Client: The target is a DUF4926 domain-containing protein from Rhodocyclales: MKTLEVVATLCDYPEWHIGRSETGTVVEVLDGDHVLVEFAHRTGIAYATVPMPIGELIQLKDTPAAPSEWGDA

The starting nanobody, numbered sequentially along its chain, is: QVQLVESGGGLVQAGGSLRLSCAASGSTFSTLWMGWYRQAPGKQRDFLAVILDSGGTYYADSVKGRFTISRDNAKNTAYLQMNSLKVEDTAVYYCAAFDFTGRLRQYWGQGTQVTVSS

Predicted starting complex, target first:
Amino acid sequence: MKTLEVVATLCDYPEWHIGRSETGTVVEVLDGDHVLVEFAHRTGIAYATVPMPIGELIQLKDTPAAPSEWGDA
Amino acid sequence: QVQLVESGGGLVQAGGSLRLSCAASGSTFSTLWMGWYRQAPGKQRDFLAVILDSGGTYYADSVKGRFTISRDNAKNTAYLQMNSLKVEDTAVYYCAAFDFTGRLRQYWGQGTQVTVSS
Repeated sequence: MKTLEVVATLCDYPEWHIGRSETGTVVEVLDGDHVLVEFAHRTGIAYATVPMPIGELIQLKDTPAAPSEWGDA
Repeated sequence: QVQLVESGGGLVQAGGSLRLSCAASGSTFSTLWMGWYRQAPGKQRDFLAVILDSGGTYYADSVKGRFTISRDNAKNTAYLQMNSLKVEDTAVYYCAAFDFTGRLRQYWGQGTQVTVSS
């Protein structure tokens, strides 16, 4: 995983009010097997930033970086 | 089970410094990752810093250059040195521990109040 990649949780984290399939952004790669993930509202206000094992996350491929990549080809 | 106790909070004037401590017990401290968070009234809990078992550190942009996280494994204690404090740093500060030796387990202290006055 790399910084700025979008990921989703595979488990619930009630202590953070993060549910299964909650999406977040990788803000730092920590030690090869762990990343720091920021969970934010669409307004950009982060409500949790959590170090997580990569095995508890799924990477969401083809994250839109520009409108042309968003078009169905 | 891990128990975390924060200390070092209090009232300080803007521009001042405080050092927070977080004493851990009940598990092998050297394998824990330690973190600091804060929550101001009516706001979300903010990430501040994390220190890995290896000693690597990571900071939120809002505190980078002003706050320093550290650990002393001989004393089972993590620290947050806070310099150049501002009124907006007023919050309850929480110590966290993350145990990755199995399923992820997270532990929290009860929090310590930091109040920065102008």

Consultant: Every structure and outcome here is a computed prediction, and none is an assay measurement.

Client: The binder's Y58, in CDR2, rests on the target's E28 and L30 and hydrogen-bonds to the L30 backbone. Would Y58→I make the binder better?

Consultant: Probably not; it looks unchanged. Isoleucine touches both residues without that hydrogen bond, so the bond seems dispensable. The starting design remains the incumbent.

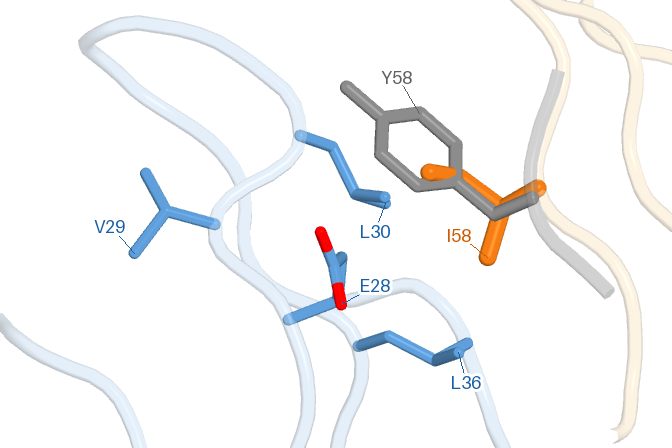
Y58→I near the target's E28 and L30, with the old side chain gray, the new one orange and target residues blue. In every panel, a dashed line is a polar contact in that particular model; the description keeps to bonds found in a majority of the models.

Client: W33, in CDR1, lies against the target's L30, D31, H34 and P51. Would W33→V be a stronger or a weaker candidate?

Consultant: Weaker, it seems. No reliable binding pose emerges. Valine is probably too small to span the patch that tryptophan covers.

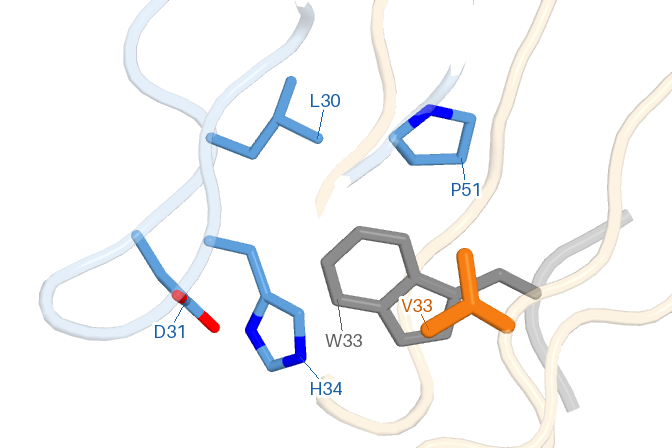
W33→V with the target's L30, D31, H34 and P51.

Client: L52, in CDR2, grazes the target's L30 and D31, while L104, in CDR3, grazes Y13, P51 and E56. Do L52→D and L104→G together compromise binding?

Consultant: No, the design is predicted to match the incumbent. Aspartate makes no lasting contact and glycine only brushes E56. Both leucines probably contribute little at this stage.

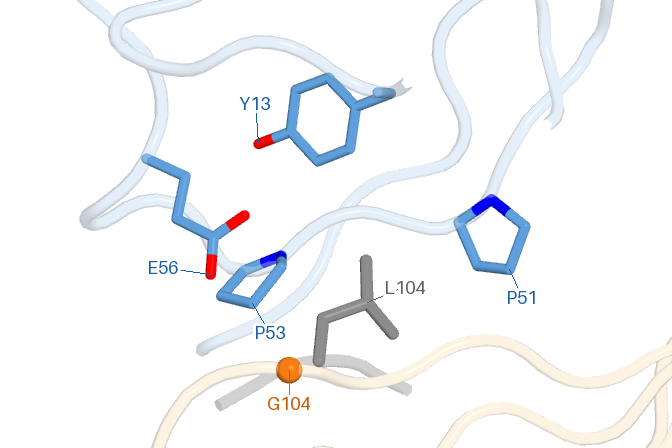
L104→G with the target's Y13, P51, P53 and E56.

Client: Y58 meets the target's E28 and L30, and F98, in CDR3, meets W16 and P51. Should Y58→L with F98→L be considered a gain-of-binding design?

Consultant: No, it is predicted to lose binding, and its placement is uncertain. Since position 58 tolerates isoleucine, I suspect the loss of F98's ring, though that mutation is never tried alone.

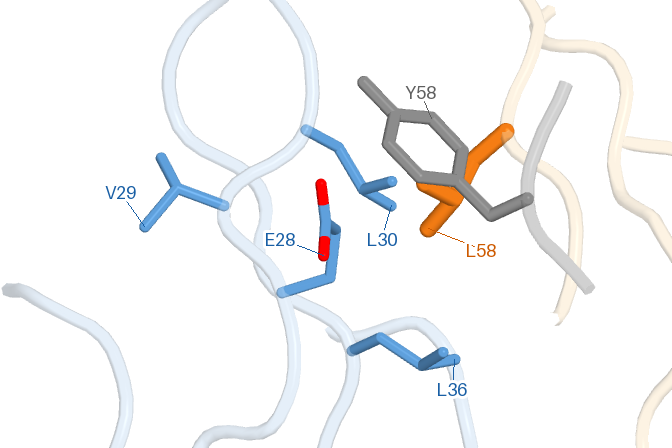
Y58→L with the target's E28, V29, L30 and L36.

Client: F100, in CDR3, sits on the target's H34, P51 and P53. With F100→I, does the binder become less sticky?

Consultant: No, it is modelled as about equally sticky. It has no dependable pose, however, so this is weak evidence that isoleucine can replace the ring.

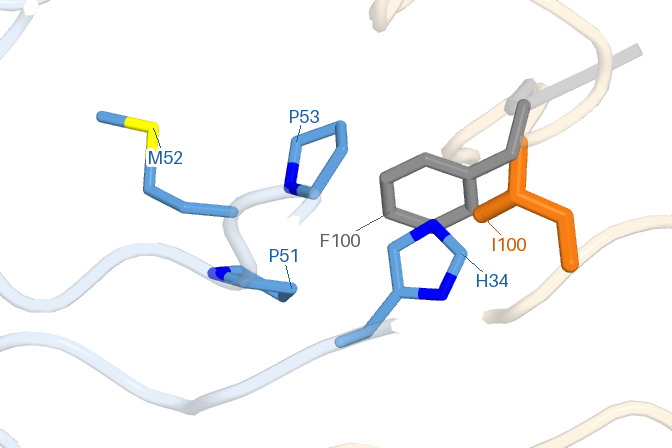
F100→I with the target's H34, P51, M52 and P53.

Client: Would L52→Y plus F100→N make the binder better? The leucine skims the target's L30 and D31, and the phenylalanine covers H34, P51 and P53.

Consultant: Probably not; it looks worse, with no convincing pose. A small polar asparagine may suit the proline-rich patch poorly, but the tyrosine could also be responsible.

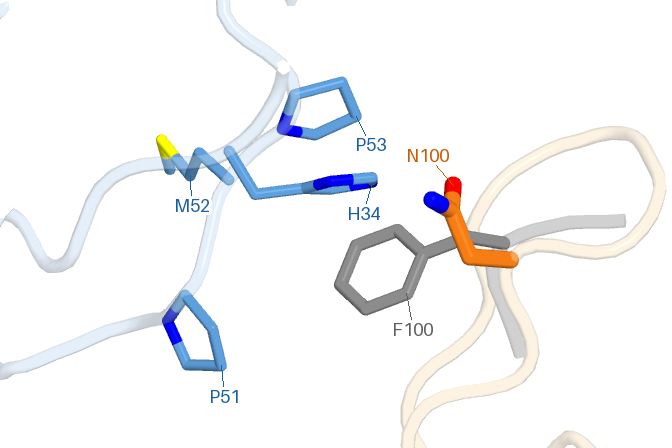
F100→N, laid onto the earlier design's pose, with the target's H34, P51 and P53.

Client: Q106, in CDR3, touches the target's E15 and W16 and hydrogen-bonds to W16. Would Q106→Y be a stronger or a weaker candidate?

Consultant: Much stronger, it seems, and it becomes the incumbent. Tyrosine keeps contact with E15 and W16, reaches V50 and hydrogen-bonds to the P51 backbone. The binder's L104 also settles onto P53 and E56, and its Q44 onto A46. A ring with a polar tip plausibly bridges the target's helix and strand.

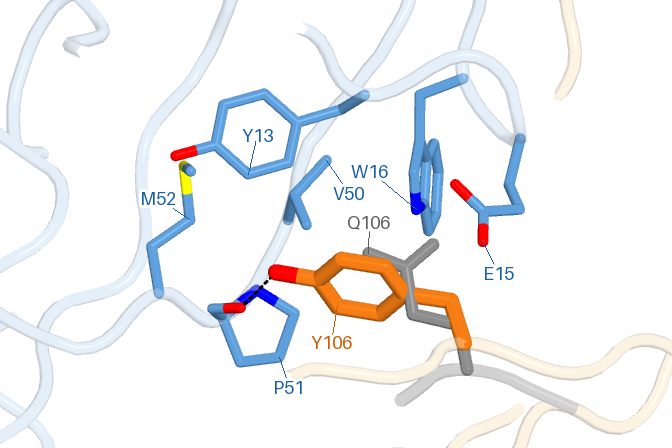
Q106→Y with the target's E15, W16, V50 and P51.

Client: Y106 now has those contacts, while L52 still only grazes the target's L30 and D31. Do L52→K and Y106→Q together compromise binding?

Consultant: No, the prediction is an improvement, and this is the new incumbent. Lysine forms a salt bridge with D31 and a hydrogen bond to the L30 backbone. Glutamine regains its bond to W16, and the binder's R103 engages C11 and D12. Only K52 now differs from the start, so charge pairing may help, though the contacts don't clearly explain why this beats the tyrosine design.

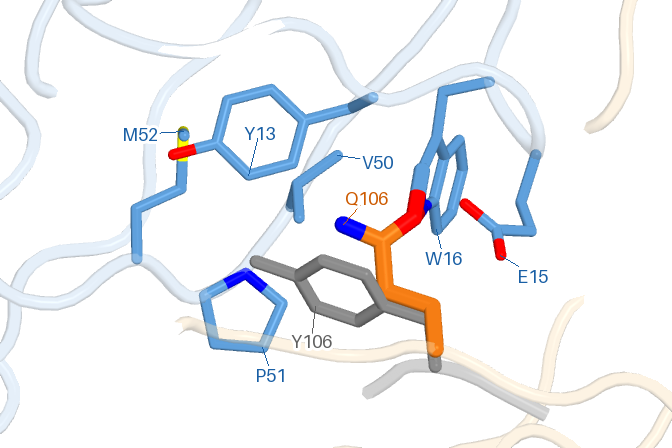
Y106→Q with the target's E15, W16, V50 and P51.

Client: The binder's T31, in CDR1, has no stable target contact, and Q106 touches and hydrogen-bonds to the target's W16. Should T31→S with Q106→T be considered a gain-of-binding design?

Consultant: Yes, a large gain is predicted, making it the incumbent. Threonine lies against E15 and W16, hydrogen-bonds to W16, and bonds to E15 through its own backbone. The binder's R105 gains a salt bridge with E15, and W108 a hydrogen bond to the E15 backbone. A shorter polar side chain may let CDR3 sit closer. S31 makes no lasting contact, but an indirect contribution remains possible.

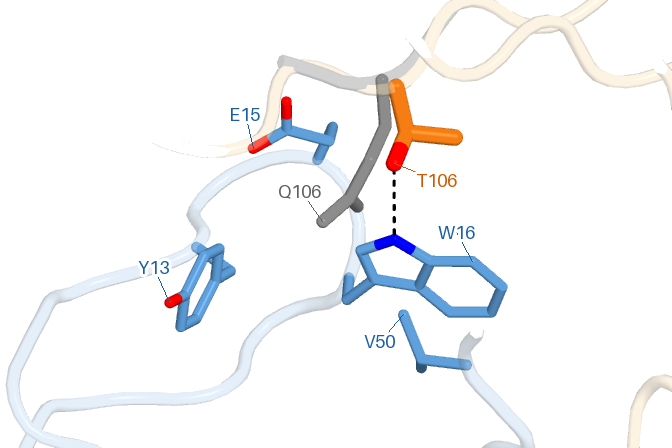
Q106→T with the target's Y13, E15, W16 and V50.

Client: F100 covers the target's H34, P51 and P53. R103, in CDR3, touches C11, Y13 and E56 and hydrogen-bonds to the D12 backbone. With F100→L and R103→Y, does the binder become less sticky?

Consultant: Yes, far less sticky in the prediction. Leucine loses P51, and tyrosine retains only E56. Two neighboring footholds shrink together, so either or both could matter.

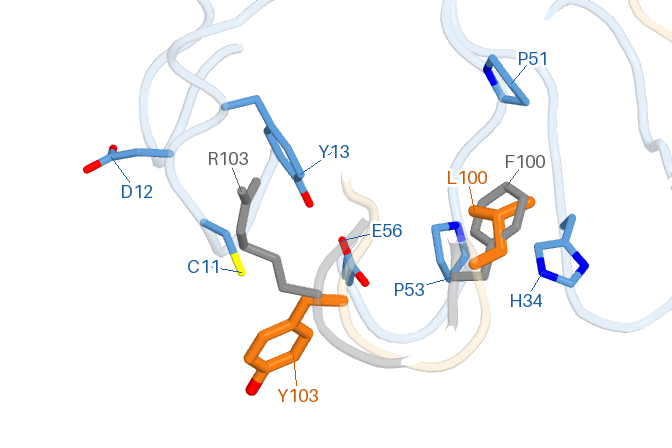
R103→Y and F100→L with the target's C11, D12, Y13, H34, P51, P53 and E56.

Client: K52 forms a salt bridge with the target's D31, and Y58 rests on E28 and L30. Would K52→L plus Y58→N make the binder better?

Consultant: Probably not; it looks unchanged. Leucine still touches D31, as the binder's W33 now does, and asparagine keeps E28 and L30. The salt bridge appears optional in this setting.

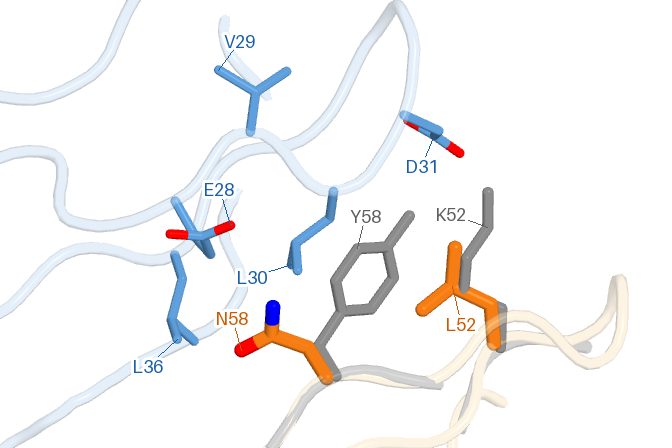
Y58→N and K52→L with the target's E28, L30 and D31.

Client: F100 holds the target's H34 and two prolines, and R103 holds C11, D12, Y13 and E56. Would F100→V with R103→G be a stronger or a weaker candidate?

Consultant: Far weaker, it seems, with no trustworthy pose. Both mutations remove contact surface, and glycine may also loosen the loop.

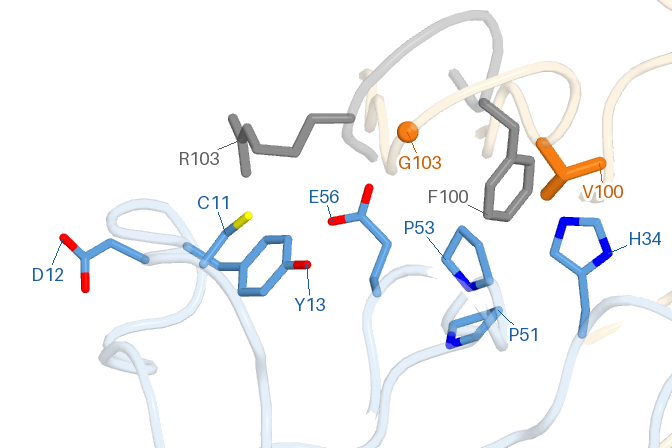
R103→G and F100→V with the target's C11, D12, Y13, H34, P51, P53 and E56.

Client: K52 pairs with the target's D31, while T106 touches and hydrogen-bonds to both E15 and W16. Do K52→L and T106→A together compromise binding?

Consultant: Yes, severely, according to the prediction. Leucine only brushes L30 and D31. Alanine keeps the packing and the backbone bond to E15, but the W16 hydrogen bond goes, as does the salt bridge from the binder's R105. Since K52→L is tolerated alongside Y58→N, the missing threonine hydroxyl is the likelier cause.

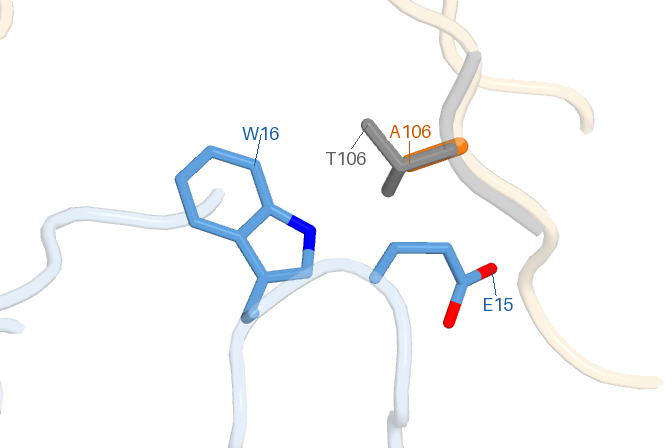
T106→A with the target's E15 and W16.

Client: Should F100→Y with R103→K be considered a gain-of-binding design? The old residues meet the target's H34, P51 and P53, and its C11, D12, Y13 and E56, respectively.

Consultant: No, the predicted effect is neutral. Tyrosine stays on H34 and P53 and hydrogen-bonds to the P51 backbone, while lysine reproduces arginine's contacts. Keeping both the ring and the long, positive side chain seems sufficient.

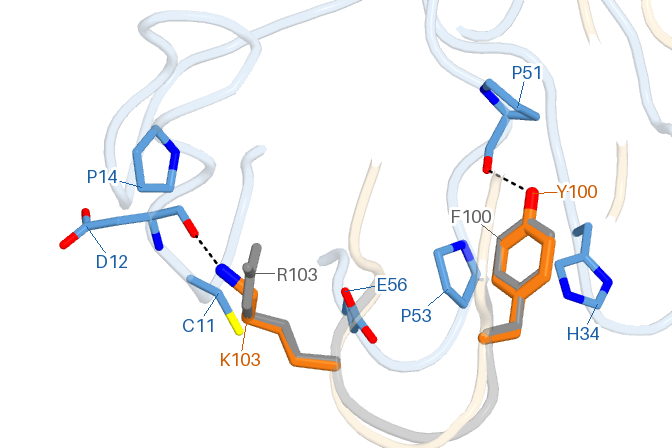
R103→K and F100→Y with the target's C11, D12, H34, P51, P53 and E56.

Client: Y58 lies on the target's E28 and L30, and R103 reaches C11, D12, Y13 and E56. With Y58→S and R103→Y, does the binder become less sticky?

Consultant: No, it is modelled as equally sticky. Serine hydrogen-bonds to E28, and tyrosine touches C11 and E56. Position 103 apparently needs no charge, which points toward F100→L, or the combination, in the earlier loss with R103→Y.

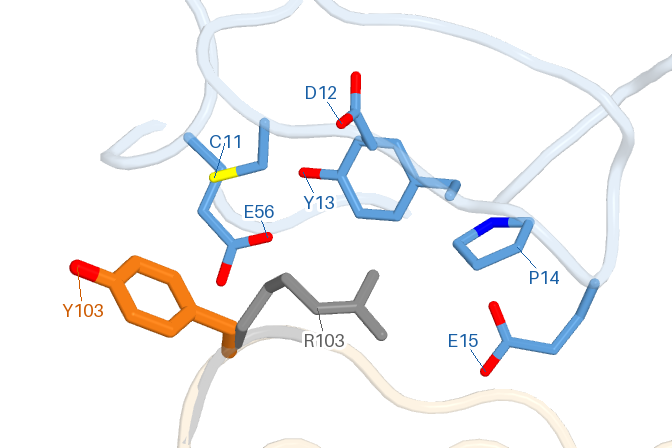
R103→Y with the target's C11, D12, Y13 and E56.

Client: In the incumbent, W33 spans the target's L30, H34 and P51. Would W33→I make the binder better?

Consultant: Probably not; it looks far worse. Isoleucine scarcely reaches those residues, and the binder's K52 loses its salt bridge with D31. As with valine, hydrophobicity alone seems unable to replace the broad ring.

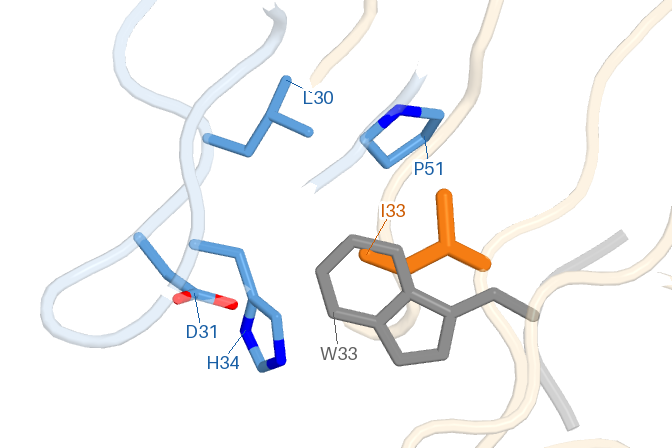
W33→I with the target's L30, D31, H34 and P51.

Client: W33 covers that same patch, and Y58 touches the target's E28 and L30. Would W33→D with Y58→V be a stronger or a weaker candidate?

Consultant: Much weaker, it seems. Valine keeps both contacts, but aspartate holds none steadily, and the binder's R105 and W108 lose their bonds to E15. Losing tryptophan is the likely cause, perhaps aggravated by a negative charge near the target's D31.

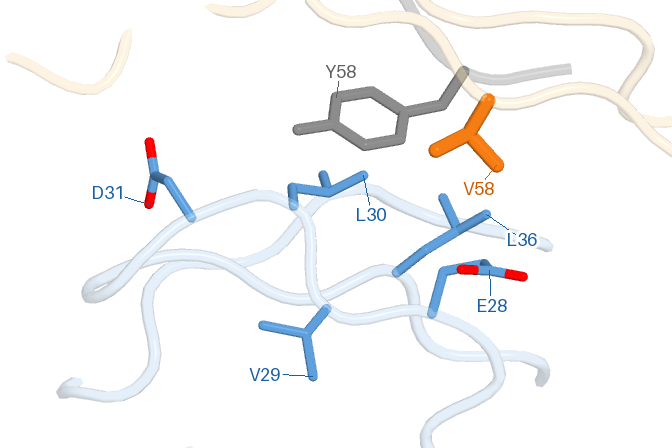
Y58→V with the target's E28, L30 and D31.

Client: T106 nestles against the target's E15 and W16, hydrogen-bonding to each. Does T106→L compromise binding?

Consultant: Yes, it is predicted to compromise it. Leucine touches Y13 and W16 but makes neither hydrogen bond, and the salt bridge between the binder's R105 and E15 disappears. Because the larger tyrosine does well here, missing polarity is a likelier explanation than size alone.

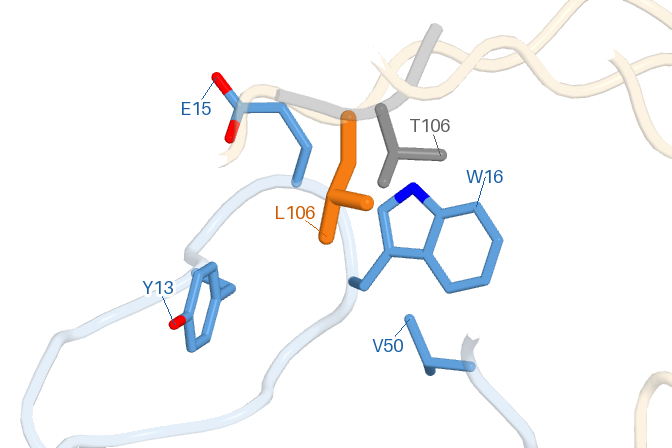
T106→L with the target's Y13, E15, W16 and V50.

Client: Which design is best overall?

Consultant: The one carrying T31→S, L52→K and Q106→T. It is predicted to bind far better than the start, with a confidently modelled interface: QVQLVESGGGLVQAGGSLRLSCAASGSTFSSLWMGWYRQAPGKQRDFLAVIKDSGGTYYADSVKGRFTISRDNAKNTAYLQMNSLKVEDTAVYYCAAFDFTGRLRTYWGQGTQVTVSS

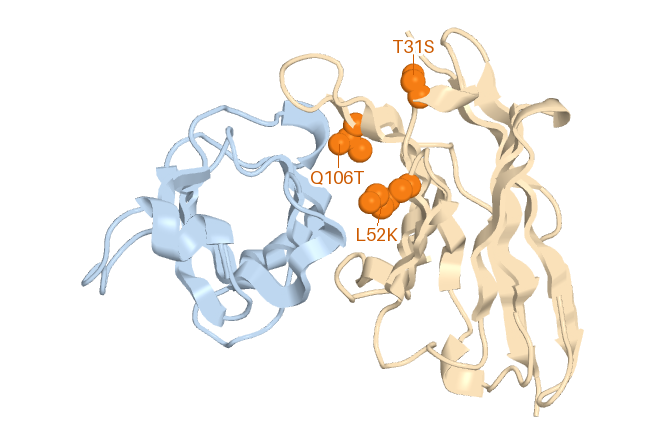
The final complex, with the target pale blue, the binder pale orange and side chains that differ from the start as orange spheres.

Client: What does this target want from a binder?

Consultant: The predictions favor aromatic rings over its L30, H34, P51 and P53 surface: tryptophan at binder position 33 and, less certainly, phenylalanine or tyrosine at 100. F98, against the target's W16 and P51, also seems worth keeping. Position 106 favors a hydrogen-bonding side chain, threonine in the best design, with R105 and W108 helping to hold the target's E15 and W16. The framework's Y37, Q44 and F47 also make contact, but are never varied.

Lysine at 52 complements the target's D31 without appearing essential. Position 58 accepts varied chemistry, and 103 can take arginine, lysine or tyrosine, depending on the accompanying mutation. The predictions argue against smaller residues at 33, nonpolar ones at 106, and giving up the ring at 100 while also changing 103.